Interviewer: The target is an extracellular globin from Ridgeia piscesae: MQLFITVLACVLAAANAESSVCCSYGDSRVVMAQWDAVFTASNGGKVTTGYALFSRLFELAPGAKDLFSRVNVGDMRSPQFSAQMVRVMTGLDLALNALADQPLLESLTGHMAAQHAARPGVTVDGFRMMEQSIMEIMPQLIDNFNPDAWSNCLHGVIDGISNGLS

The starting design is an 88-residue minibinder: MKKYKFDSFEEILAELDSFDNIDDLLDFLDFILFEDEDNFPIDEERLEEVLERAAKIIKRFPEYYKYFNNPTPLSHLLRLVLTKLRRR

In silico complex, binder last:
């Protein structure tokens, strides 16, 4: 009992930065498994899922389209835009597969944050809209979706990737 | 950050085969996977081929095992590459 109380307090202390929610090991494993089913789906899981996420993102934040002009967002069926869906889904896969390894997740999301900081117009609000898109789309794609596990784990990933943006 | 210009997938594969060390190979993969908007588009099928070939090339370098000792973006990218072969 005392060991569990001590461990819980340490987890809460680690989560005291800016409304962070604790991602337990159990929650991380649920998210990783549910994500893997979507990411590896045989019917173009990366491109199909990417389309759904970005279609919703552009409804939530229409101005975000301007960030994707170089990948031909005006024709979302184009090879250039489909390749961008692959890139984003691969980046998300990399981050979510690090959920159970906190030092690795921090190092990886820091690297990804530096990559995004080099891009003009990428903002914290844009990433918050993407987080909302993920939370709305994943339940449509995942049998027996676990909203608590995804809520607990996704925010820290998005916060880490968007750290240092305006 | 190195910038590359490719007009075909065959050029991407040729560049992939050209590296003589893992650090440069992993930096190239980071570019091609995440920052290559202006080049030849890599769809899902091409991504799987890039990862499969990269895994074979990486295994030819005796030092690749050292990347599993420390959590870094490069070690995670290496893990993704090797894991993709297992997930097939």

Where do they meet?

Designer: On a mostly helical target surface, where hydrophobic V86, L94, L104 and L108 lie among charged residues such as D36, R70, R87, D93 and R119. All structures and binding changes here come from computer predictions of the interface, not from measurements.

Interviewer: What does L29I+E44V do?

Designer: It ranks higher and becomes the incumbent, the design that further substitutions build on. Binder E44 lies against target K46 and V47, whereas V44 meets target P79, S82 and A83, with a backbone hydrogen bond to P79. A compact, nonpolar side chain plausibly suits that uncharged patch. Binder position 29 has no stable contact either way, though it could contribute indirectly.

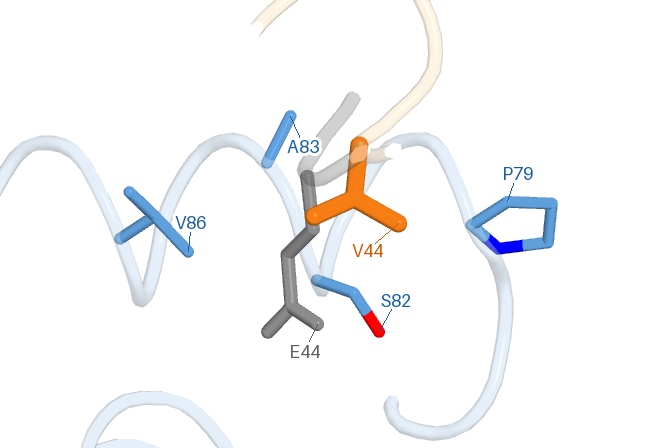
E44V near target P79, S82, A83 and V86, with the old binder laid onto the new pose (old side chain gray, new orange, target blue). In every panel, a dashed line is a polar contact in that particular model; the text counts only contacts that most of the models share.

Interviewer: And E35L+T72K?

Designer: That is a far poorer predicted binder. In the incumbent, E35 hydrogen-bonds to target Q115, and T72 grazes target L104. Leucine's side chain cannot make that bond, but the variant has no reliable pose, so the cause is uncertain.

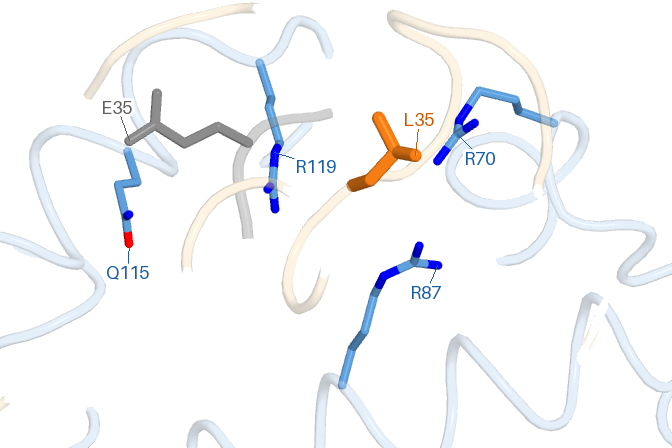
E35L laid onto the earlier pose, with target R70, R87, Q115 and R119.

Interviewer: How about F34N+I42A?

Designer: It ranks far lower and cannot be placed with confidence. Binder F34 covers target T90, G91 and L94, while binder I42 only skims the surface. Replacing an aromatic ring with a small amide probably costs hydrophobic packing, although alanine might also loosen the binder's loop.

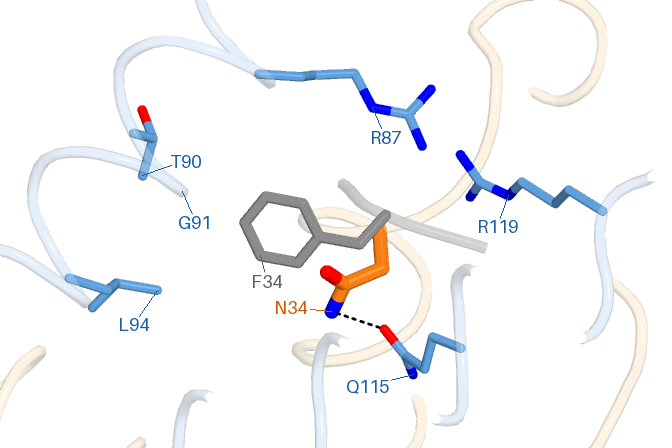
F34N with target T90, G91, L94 and their neighbors.

Interviewer: What comes of F40L+L47I?

Designer: It is expected to reduce affinity sharply. Binder residue 47 keeps target A83 but trades V86 for R87, and binder V44 loses its packing against target P79. Isoleucine branches closer to the backbone and may fit badly. Binder F40 has no lasting contact and L40 merely brushes target R87, but the ring could support the fold.

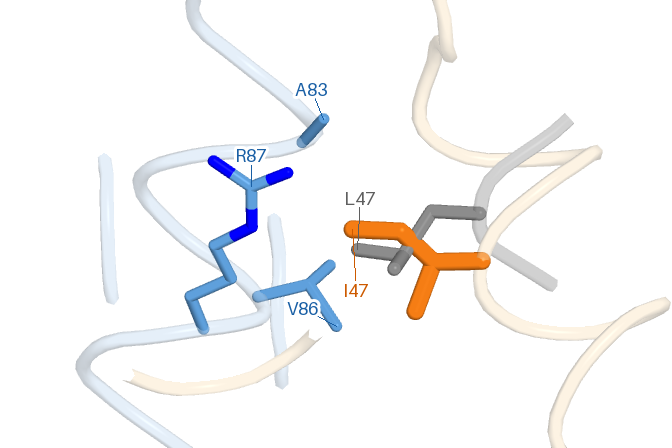
L47I with target A83, V86 and R87.

Interviewer: And the trial of E35D+K84R?

Designer: This is a better predicted binder and the new incumbent. Binder K84 has no stable contact in the previous incumbent, whereas R84 forms salt bridges with target D36 and D93 and rests against F39. Arginine's broad charged group seems suited to spanning those acids. Meanwhile, the shorter binder D35 gives up the hydrogen bond to target Q115. The gain belongs to the pair, since neither is tried alone.

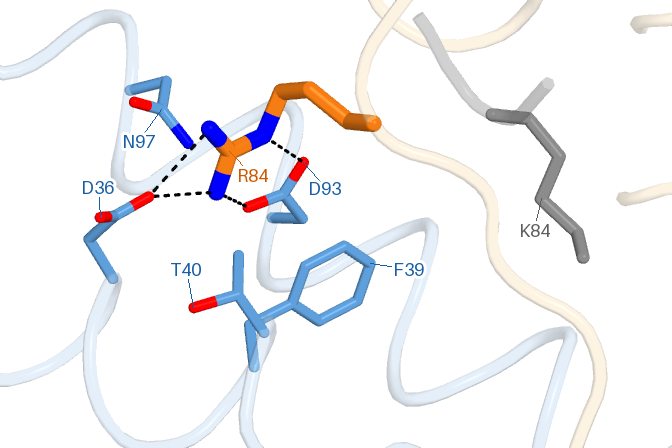
K84R with target D36, F39, T40, D93 and N97.

Interviewer: What about I42L+S75A?

Designer: It ranks lower. Binder residue 42 still only grazes the target, and 75 has no stable contact. Elsewhere, binder D36 loses its backbone hydrogen bond to target R70, and binder L80 leaves target T90, suggesting an indirect effect.

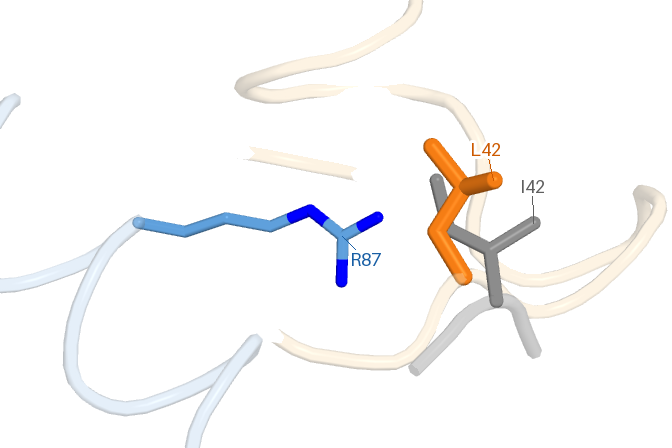
I42L with target R87.

Interviewer: How does I32A+D43T fare?

Designer: It is a poorer predicted binder. Both positions keep their contacts, with target R87 and P79 respectively. However, binder D36, E37 and N39 lose their backbone hydrogen bonds to target R70, and a new salt bridge from binder D38 to that arginine apparently fails to compensate.

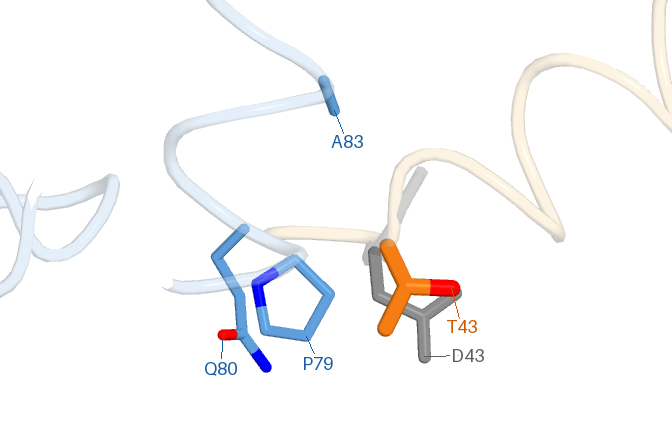
D43T with target P79, Q80 and A83.

Interviewer: And N21D+I58V?

Designer: It ranks about level, so the incumbent stays. Neither position engages the target steadily before or after, and a new contact between binder P41 and target V71 brings no evident benefit.

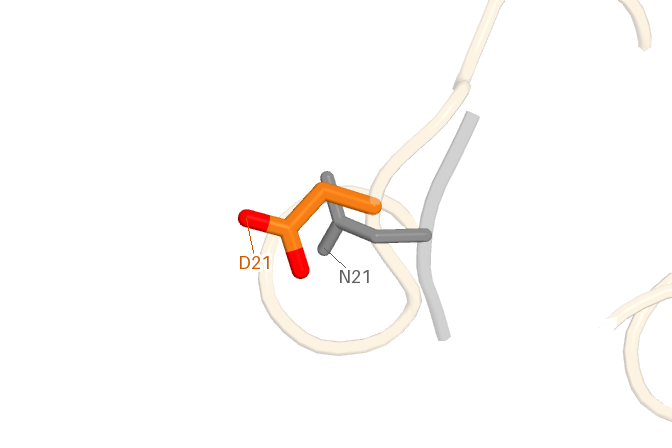
N21D, with no target residue close enough to draw.

Interviewer: What happens with F34W+R86E?

Designer: Expected affinity falls steeply. Binder W34 retains target T90, G91 and L94 and adds a hydrogen bond to the target's R87 backbone, while binder V44 loses its packing against target P79. The larger ring may shift the binder, or the charge reversal at binder position 86, which has no stable contact, may matter. The contacts don't explain so large a drop.

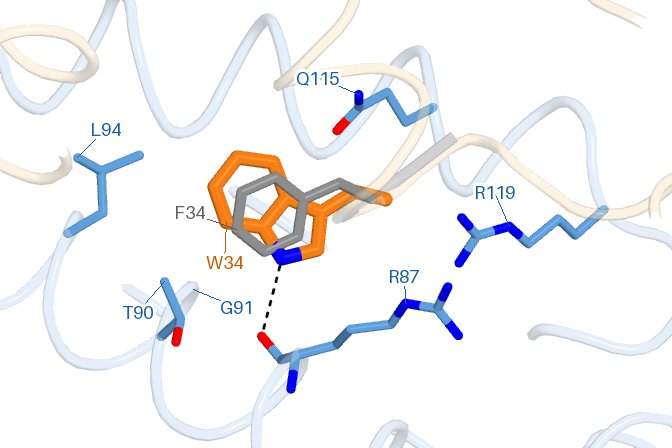
F34W with target R87, T90, G91, L94, Q115 and R119.

Interviewer: And D35E+E37D?

Designer: Predicted affinity is essentially unchanged, and the incumbent stays. Binder E35 regains the hydrogen bond to target Q115, while the shorter D37 loses the salt bridge to target R119 but keeps its backbone bond to R70. These effects may cancel, or both may be small.

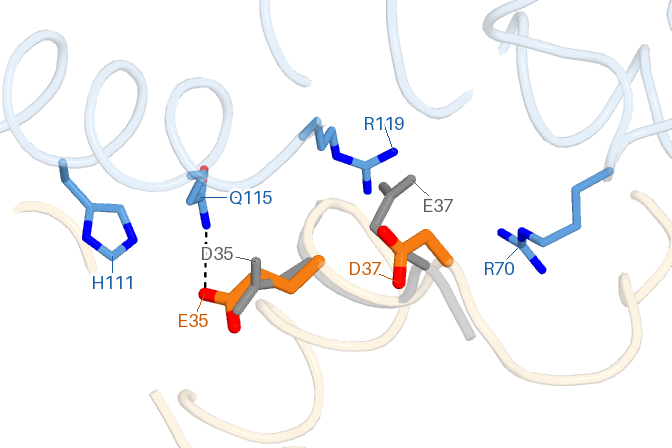
D35E+E37D with target R70, H111, Q115 and R119.

Interviewer: Where does D36E+R88M rank?

Designer: Lower. Binder D36 holds target R70 through a salt bridge and a backbone hydrogen bond, but the longer E36 pairs with target R87 instead. Reach may therefore matter as well as charge. The other substitution removes binder R88's faint contact with target K46 and V47.

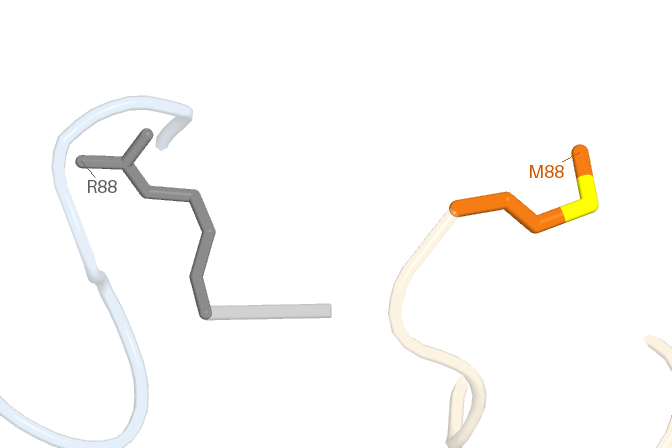
R88M, with the old binder laid onto the new pose and no target residue close enough to draw.

Interviewer: What does E37P+V44E do?

Designer: The pair is expected to reduce affinity. Proline loses binder E37's links to target R70 and R119, and the neighboring backbone bonds to R70 disappear too, perhaps because proline constrains the loop. Binder E44 keeps the backbone bond to target P79, but its packing shifts from P79 to V86, putting a charge beside a nonpolar surface.

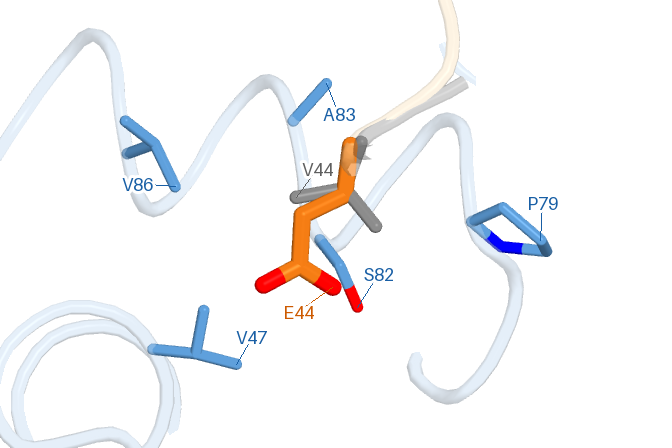
V44E with target V47, P79, S82, A83 and V86.

Interviewer: And N39G+H76E?

Designer: It ranks far lower. Binder H76 hydrogen-bonds to the target's L94 backbone and nestles among L94, N97, L104 and L108; glutamate retains only L104. A carboxylate cannot donate that bond and probably suits the leucines poorly. Binder G39 preserves the backbone bond to target R70, though its flexibility could also cost something.

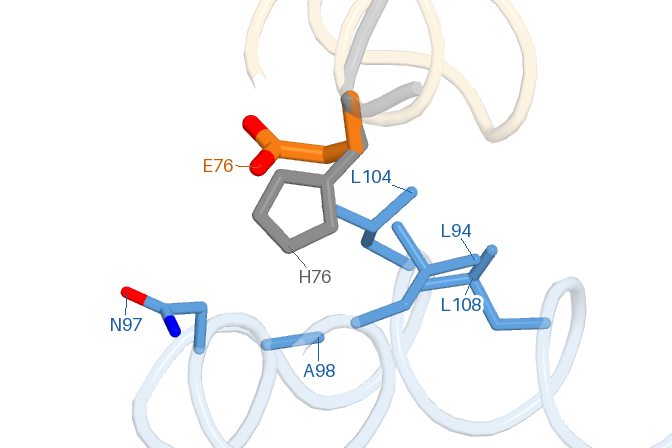
H76E with target L94, N97, A98, L104 and L108.

Interviewer: How about M1V+I32E?

Designer: That gives a poorer predicted binder. Binder M1 lies against target H111, A114 and Q115, which the shorter valine apparently cannot reach. Binder residue 32 keeps its backbone bond to target R87, but binder D36 loses its own to target R70, so either substitution could be responsible.

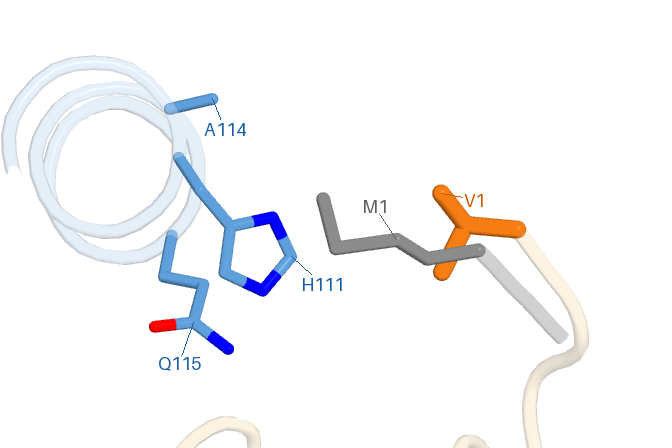
M1V with target H111, A114 and Q115.

Interviewer: What comes of P71N+L80Y?

Designer: It ranks about the same and is not kept. Binder N71 hydrogen-bonds to target D101, which proline only brushes. Binder Y80 keeps leucine's contacts with target T90, D93 and L94 and adds a hydrogen bond to D93. Binder L33 loses its backbone bond to target R87, possibly offsetting these additions.

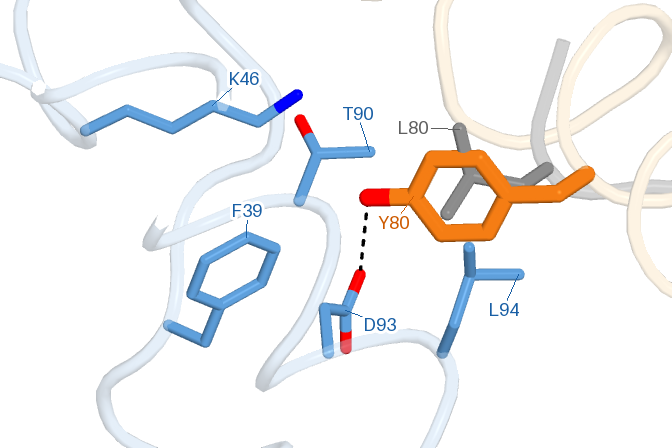
L80Y with target F39, K46, T90, D93 and L94.

Interviewer: Which design is best overall?

Designer: The one carrying L29I+E35D+E44V+K84R, which ranks far higher than the start and has a confidently predicted interface: MKKYKFDSFEEILAELDSFDNIDDLLDFIDFILFDDEDNFPIDVERLEEVLERAAKIIKRFPEYYKYFNNPTPLSHLLRLVLTRLRRR

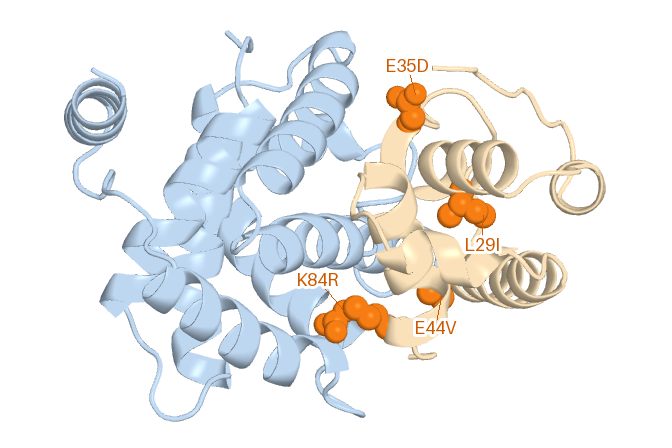
The final complex, with the target pale blue, the binder pale orange and side chains that differ from the start as orange spheres.

Interviewer: What does this target want from a binder?

Designer: The predictions favor covering target L94 and its surroundings with binder F34, H76, L77 and L80, with tyrosine apparently tolerated at 80. They favor arginine at binder position 84 for target D36 and D93, and nonpolar binder V44 and L47 along target P79 to V86. They also favor a binder loop whose acidic D36 and E37 meet target R70 and R119, and a long side chain at binder position 1 near target H111.

Because the substitutions come in pairs, what to avoid is an inference: asparagine or tryptophan at binder position 34, leucine at 35, proline at 37, isoleucine at 47, and glutamate at 36, 44 or 76. Losing backbone bonds to target R70 repeatedly accompanies a lower rank, while extra hydrogen bonds elsewhere do not guarantee higher predicted affinity.